The target was a TfoX N-terminal domain-containing protein from Chloroflexota: MAYNQTLAERVHTILKDEGVVEKKMFGGVDYLLNGNMACGVHGENLIVRVGEERYEEILTHPLAKPFDLTGKPMTGWVEILPTGTSRDVDLAGWVRTGIAYARSLPSKK

The starting design was a 92-residue minibinder: GEEFDYEDFSEEEFEEGVKDLAIAFKELGIIIPKKIIKKFSRKTIRRLEDIFWMIETGELEHDEETKLLFTKDGEESERTEFFLEVLEEALQ

A model of the two together, with the target as the first chain:
């Protein structure tokens, strides 16, 4: 398995009533709200879309780091290290951060 | 995300993932027939999954009329040629 399935199940539980769509891939699972990815689980990390406005502030958090897809950091996207999601309250906080940002975006069908 | 080694998947895991990838593209409006995609090398499949994820995150935009991939800046992506070759094989 290329992603932490227990973490993904915890994320699913948080999001079960939010109207998200779950998409599974080789290396992870993504959760989309109205066609916009809010967060995902890839490897052992939670990926969170936080947006450009809060990006630099959020990167001051010691357990958040830049996310990249091809070796280049993607502005507005962070990875949360496993210790940053070990407590349910911390995981829920990150997941809801991604949902709030995704909700602010125009719907993509 | 960090690249994982597609060569480490069992044959069964890889076949399941290829089917899931074809479904994922179909949900974006991009048809790659399952009969064709299952014949692609693991390297080709990895490149396709990268493109899918770049579209999903908004790093790339696929224009359905031209079939081209564009970056956030509106420039044609360097990945367009590969993607068009994949789509042309699916039509044959």
């Amino acid at each position: 398995m290329a992603y932490n399935q227990t973490l993904a199940e915890r994320v699913h539980t948080i999001l079960k009533d939010e109207g998200v769509v779950e998409k599974k891939m080789f290396g992870g699972v993504d959760y989309l709200l109205n066609g916009n990815m809010a967060c995902g689980v890839h490897g052992e990390n939670l990926i969170v879309r936080v947006g450009e406005e809060r990006y630099e502030e959020i990167l001051t958090h010691p357990l958040a780091k830049p996310f990249d897809l091809t070796g280049k950091p993607m502005t507005g996207w962070v990875e949360i290290l496993p210790t940053g999601t070990s407590r349910d309250v911390d995981l829920a906080g990150w997941v809801r951060t991604g949902i709030a940002y995704a909700r602010s975006l125009p719907s993509k069908k | 995300g960090e690249e994982f080694d597609y060569e480490d998947f069992s044959e069964e895991e890889f076949e399941e993932g290829v089917k899931d990838l074809a479904i994922a593209f179909k949900e974006l409006g991009i048809i790659i027939p399952k009969k064709i995609i299952k014949k692609f090398s693991r390297k080709t499949i990895r490149r396709l999954e990268d493109i899918f994820w770049m579209i999903e995150t908004g790093e790339l935009e696929h224009d359905e009329e031209t079939k081209l991939l564009f970056t956030k800046d509106g420039e044609e992506s360097e990945r367009t040629e590969f993607f068009l070759e994949v789509l042309e094989e699916a039509l044959q």

On the target, the site combined a loop carrying F26 and G27, strand residues including K23, M25, D30, M37, H42 and W77, and a second loop region with F67, L69, T70 and M74. The starting binder gathered several hydrophobic side chains around target F26 and laid its third helix across the rest. Every structure and binding outcome we will look at was estimated by computation, and none was measured.

## Design 1: E27N

We began in the binder's first helix with E27N, and computed binding went down. The glutamate had formed a salt bridge with target K23. Asparagine is shorter and neutral, so losing that charge pair was a plausible cause, although the new complex was too uncertain to read its contacts. The start remained our working design.

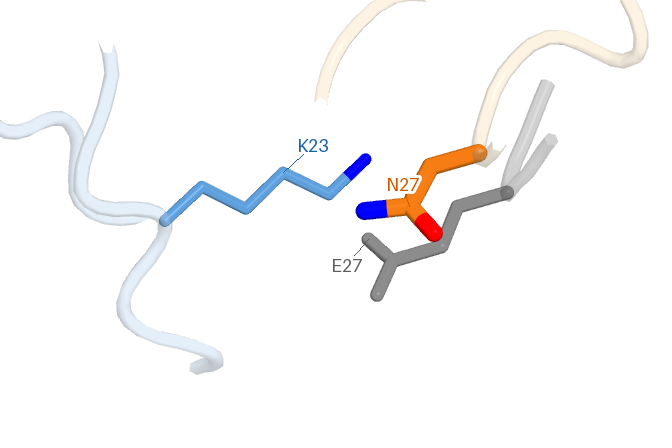
E27N is shown beside target K23, with the old side chain gray, the new one orange and the target blue. Throughout, dashed lines are the polar contacts of just the one model drawn; the description keeps to bonds found in a majority of the models.

## Design 2: F9I/E56Q

With F9I/E56Q, computed binding stayed about level. Isoleucine touched target F26, as phenylalanine had. In the third helix, binder E56 had sat near the like charge of target D30, and glutamine formed a hydrogen bond there while losing contact with target L32. The swaps may have been neutral or may have cancelled out, and neither was kept.

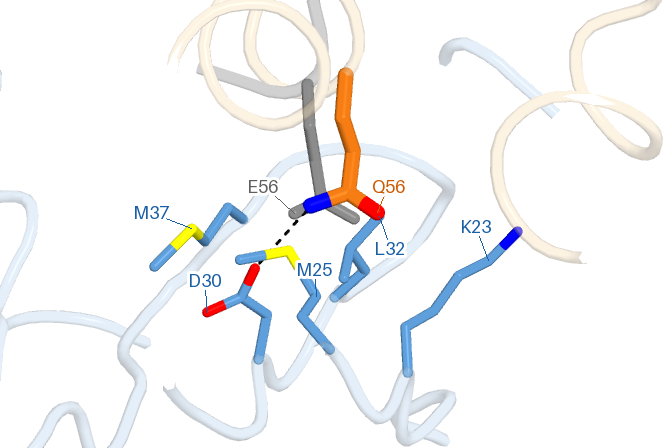
E56Q is shown with target K23, M25, D30, L32 and M37.

## Design 3: F9M

F9M sent computed binding up sharply. This binder loop position lay against target F26 both before and after, but its surroundings rearranged. Binder E13 reached F26 and the backbone of target M1, and binder M54 met target L69, while binder F14, I45 and E49 stopped packing against F26. Perhaps flexible, unbranched methionine fitted where phenylalanine and isoleucine were more constrained. This became the working design.

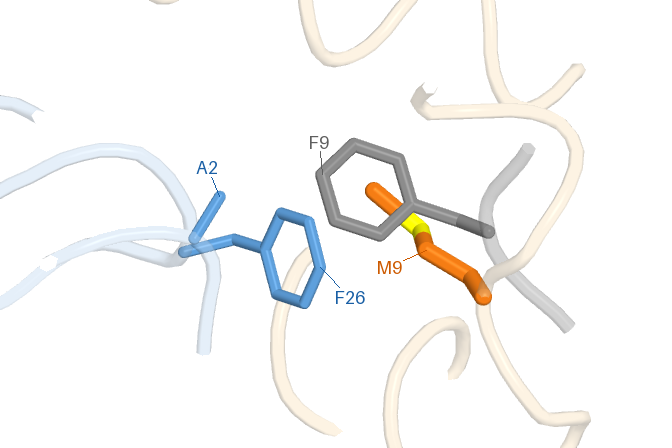
F9M is shown beside target A2 and F26.

## Design 4: M54H

Computed binding went far down with M54H. In the third helix, methionine had rested against target L69 and T70. Histidine kept L69 but traded T70 for target M74, and the binder shifted, losing the contacts of its E13. A rigid polar ring probably suited this loop less than a pliable hydrophobic chain, and we kept M54.

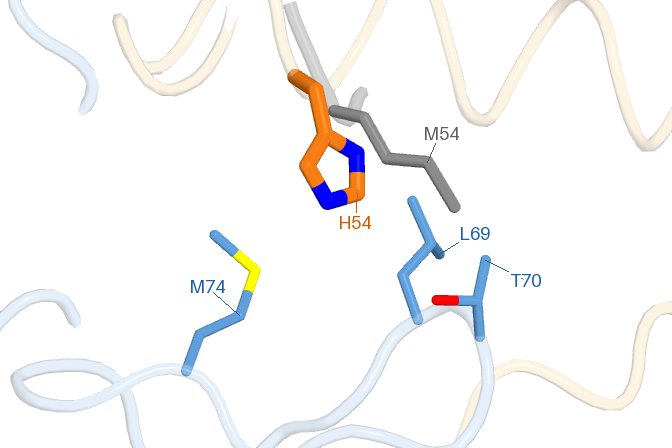
M54H is shown with target L69, T70 and M74.

## Design 5: F4R/E27D

The pair F4R/E27D brought computed binding down. Binder F4 had touched target A2 and F26, whereas arginine found no lasting partner. Aspartate kept the charge at binder position 27 but, being shorter, hardly reached target K23. The binder also moved, taking its Y6 and M9 off F26. Either swap could have been responsible, and both were dropped.

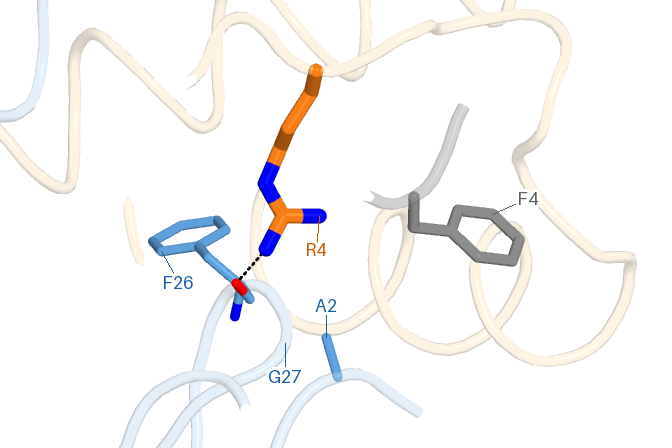
F4R is shown with target A2, F26 and G27, with the old binder laid onto the new pose.

## Design 6: M54R/E59L

For M54R/E59L, computed binding went down steeply. Arginine only grazed target T70 and gave up methionine's contact with target L69, while leucine lay against target M74 just as glutamate had. The earlier histidine result made the loss of M54 a reasonable suspect, though the pair could not separate the two effects. Neither swap was retained.

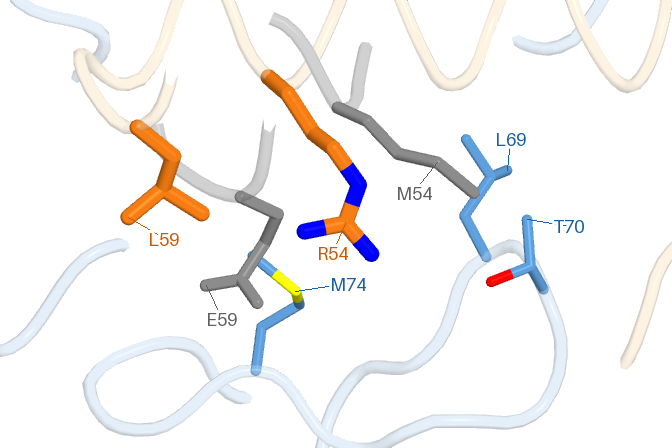
M54R/E59L is shown with target L69, T70 and M74.

## Design 7: E59F

E59F, in the loop after the third helix, moved computed binding down. Phenylalanine kept the contact with target M74 and added target K72, and new contacts appeared elsewhere, including a hydrogen bond from binder R79 to target T70. These gains did not explain the decline, a reminder that more contact need not mean a better prediction. E59 stayed.

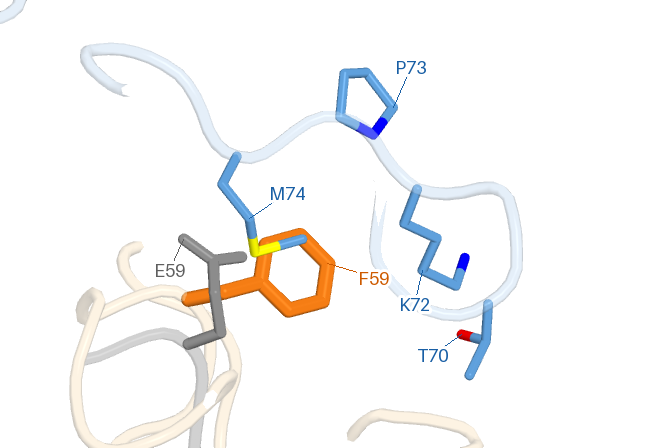
E59F is shown with target T70, K72, P73 and M74.

## Design 8: E49K

Computed binding went down with the charge reversal E49K. From the third helix, glutamate had touched target M25 and hydrogen-bonded to the backbone of target F26 and G27. Lysine merely leaned on F26, and the binder shifted, pulling its Y6 and M9 off that ring. A carboxylate can accept hydrogen bonds from backbone amides and lysine cannot, which probably mattered. We kept E49.

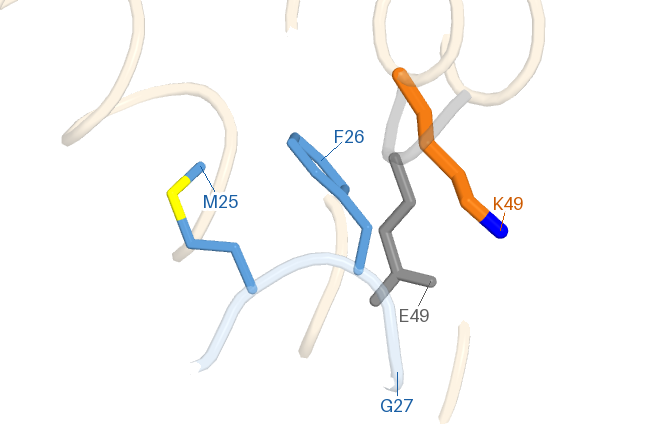
E49K is shown beside target M25, F26 and G27.

## Design 9: G1R/T57M

With G1R/T57M, computed binding went up. The binder's first residue only brushed the target in either form. In the third helix, threonine had touched target M74 and W77, and methionine kept both while reaching target M37 and F67. Fuller coverage of this hydrophobic patch seemed the likelier explanation, but neither swap was tested alone. Both joined F9M in the working design.

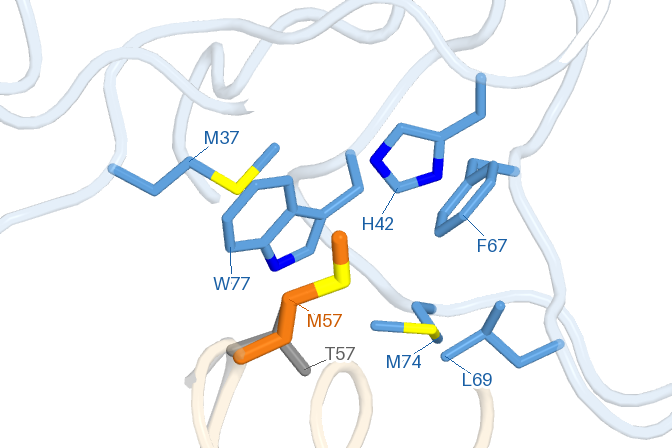
T57M is shown with target M37, H42, F67, L69, M74 and W77.

## Design 10: G17A

G17A drove computed binding far down. In the first helix, glycine had scarcely touched target M1 and F26, whereas alanine pressed its methyl group against F26. Elsewhere, binder W53 lost its hydrogen bond to target D30 and its contacts with target G27 and L69. Glycine may have left room that the F26 ring needed, and it was retained.

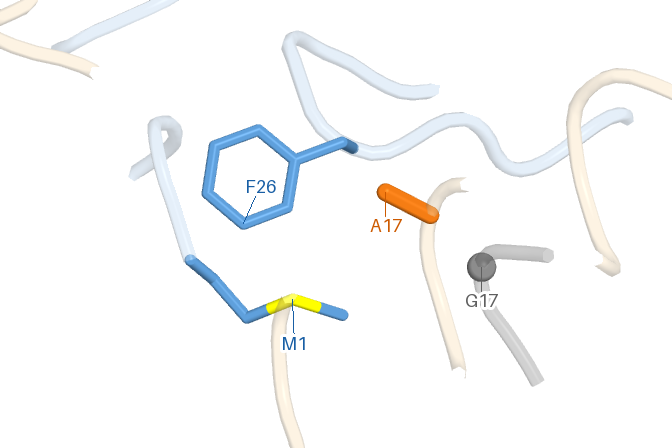
G17A is shown beside target M1 and F26.

## Design 11: E16N

One residue earlier, E16N left computed binding essentially unchanged. Neither glutamate nor asparagine held a consistent contact with the target, which probably explained why removing this charge mattered so little. The swap was not carried forward.

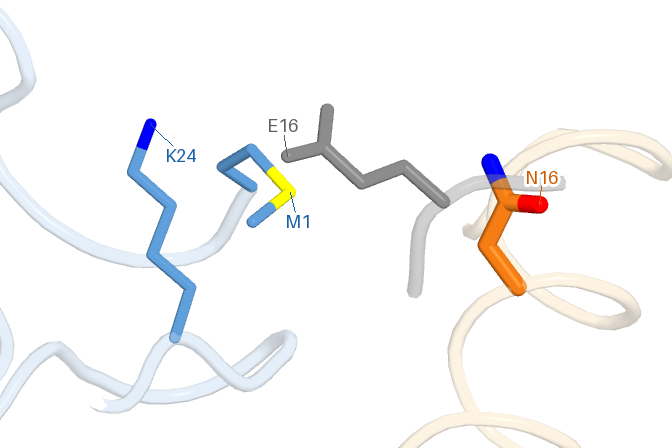
E16N is shown with target M1 and K24.

## Design 12: G17L

Computed binding went down with G17L. Leucine lay against target F26, which glycine had only skimmed, and the binder repositioned so that its D20, L21 and F52 met the ring while its Y6 and M9 left. Crowding again seemed plausible. The penalty was smaller than for alanine, perhaps because the new arrangement partly compensated. G17 stayed.

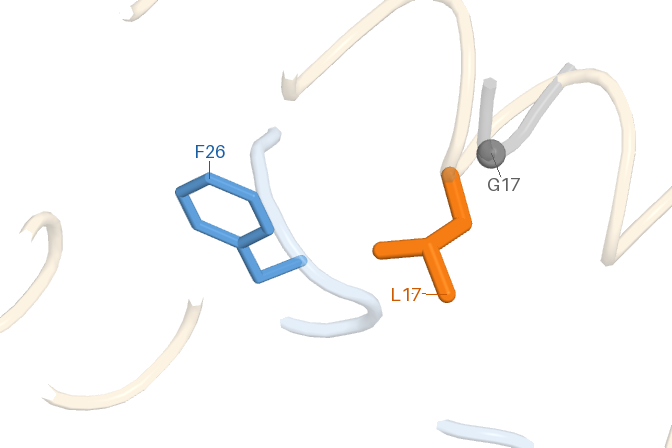
G17L is shown beside target F26, with the old binder laid onto the new pose.

## Design 13: W53H

Back in the third helix, W53H took computed binding down. Tryptophan had spanned target M25, G27, G28, H42 and L69 while hydrogen-bonding to target D30. Histidine preserved only that bond and the H42 contact. This suggested that broad nonpolar packing supplied something the hydrogen bond could not, and the swap was set aside.

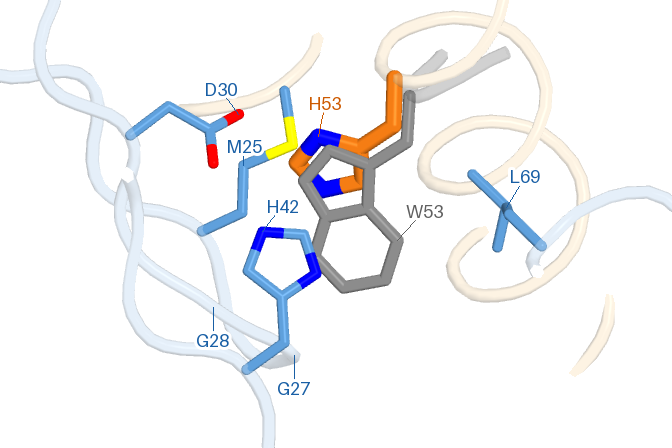
W53H is shown with target M25, G27, G28, D30, H42 and L69.

## Design 14: D50V/W53M

D50V/W53M moved computed binding up. Valine settled against target L69, which aspartate had hardly reached. Methionine gave up tryptophan's bond to target D30 and its contacts around target M25, but kept target H42 and L69 and added M37 and F67. Both swaps put nonpolar chains against a largely nonpolar surface, so either or both may have helped. They entered the working design together.

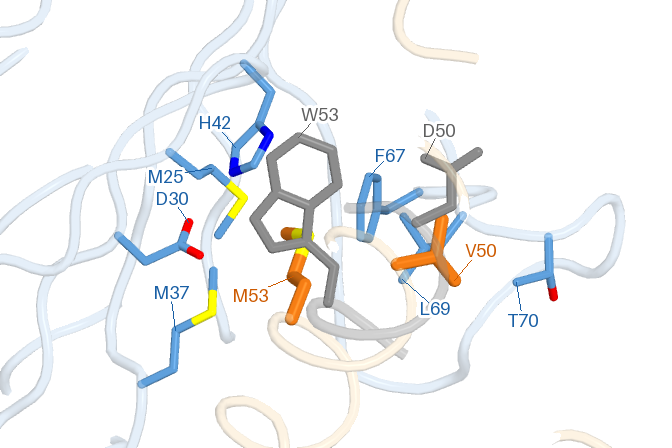
D50V/W53M is shown with target M25, D30, M37, H42, F67, L69 and T70.

## Design 15: F14H/E49D

With F14H/E49D, computed binding went down. Binder F14 had been touching target F26, while histidine made no stable contact. Aspartate at position 49 still touched F26 but lost target M25 and the backbone bonds to target F26 and G27, suggesting that reach mattered as well as charge. The two losses could not be weighed separately, and neither swap stayed.

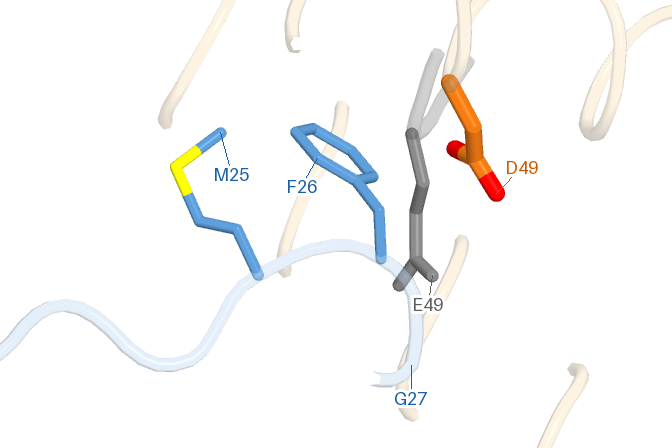
E49D is shown beside target M25, F26 and G27.

## Design 16: F4Y/M57A

Computed binding went down a long way with F4Y/M57A. Tyrosine left phenylalanine's place against target F26 and only grazed target L69. Alanine kept target W77 and gained a backbone hydrogen bond to target R49, but lost target F67 and M74, and the binder shifted. Thinner packing on both hydrophobic patches was a plausible cause. Both swaps were discarded.

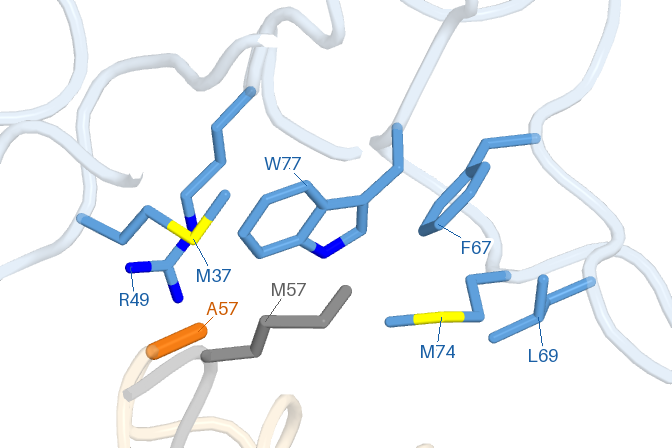
M57A is shown with target M37, R49, F67, L69, M74 and W77.

## Design 17: E16K/R79Y

E16K/R79Y brought computed binding down. Both binder positions stayed on the fringe, with 16 moving from near target M1 toward K24 and M25, and 79, in the fourth helix, remaining near target T70. Those faint contacts explained little, although the binder shifted and its M9 and F14 came off target F26. The working design stood.

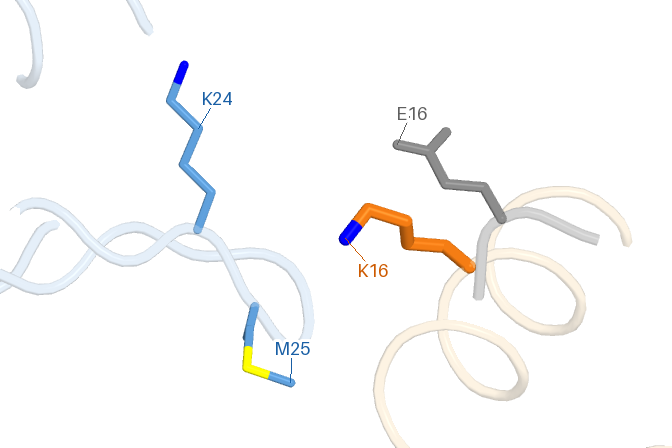
E16K is shown with target K24 and M25, with the old binder laid onto the new pose.

## The final design

The best design of the series carried G1R/F9M/D50V/W53M/T57M: REEFDYEDMSEEEFEEGVKDLAIAFKELGIIIPKKIIKKFSRKTIRRLEVIFMMIEMGELEHDEETKLLFTKDGEESERTEFFLEVLEEALQ

Its computed binding was far above that of the start, and its interface was predicted with confidence.

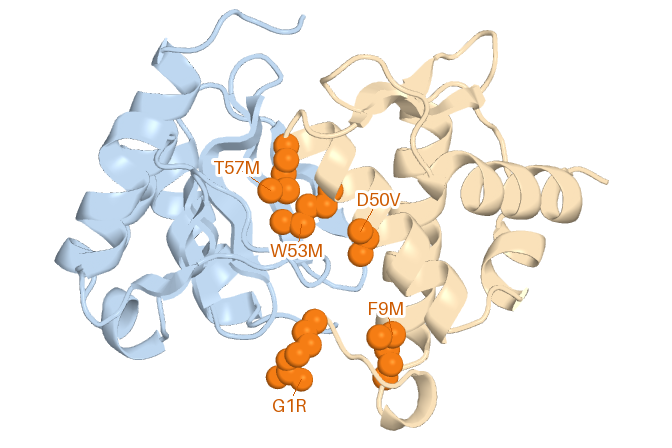
The whole final complex is shown with the target pale blue, the binder pale orange and the side chains that differ from the start as orange spheres.

So what did this target want? Around target F26, the predictions favored a hydrophobic cradle of binder F4, M9, F14 and I45, with glycine at 17 apparently leaving room. Methionine at 9 was the one gain traceable to a single swap. They also favored long acidic side chains at two places: binder E49 for the backbone of target F26 and G27, and binder E27 for target K23.

Across target M37, F67, L69, M74 and W77, the predictions favored a nonpolar face on the binder's third helix, with valine at 50 and methionines at 53 and 57, though each arrived in a paired swap. Methionine was also preferred at binder position 54, even though its direct packing had faded in the final model.

The binder changes to avoid, by these predictions, were adding a side chain at 17, shortening E27 or E49 or removing their negative charge, placing polar residues at 53 or 54, and putting an aromatic ring at 59. Whenever the binder shifted on the target, computed binding went down, so the favored designs improved the hydrophobic fit while holding their position.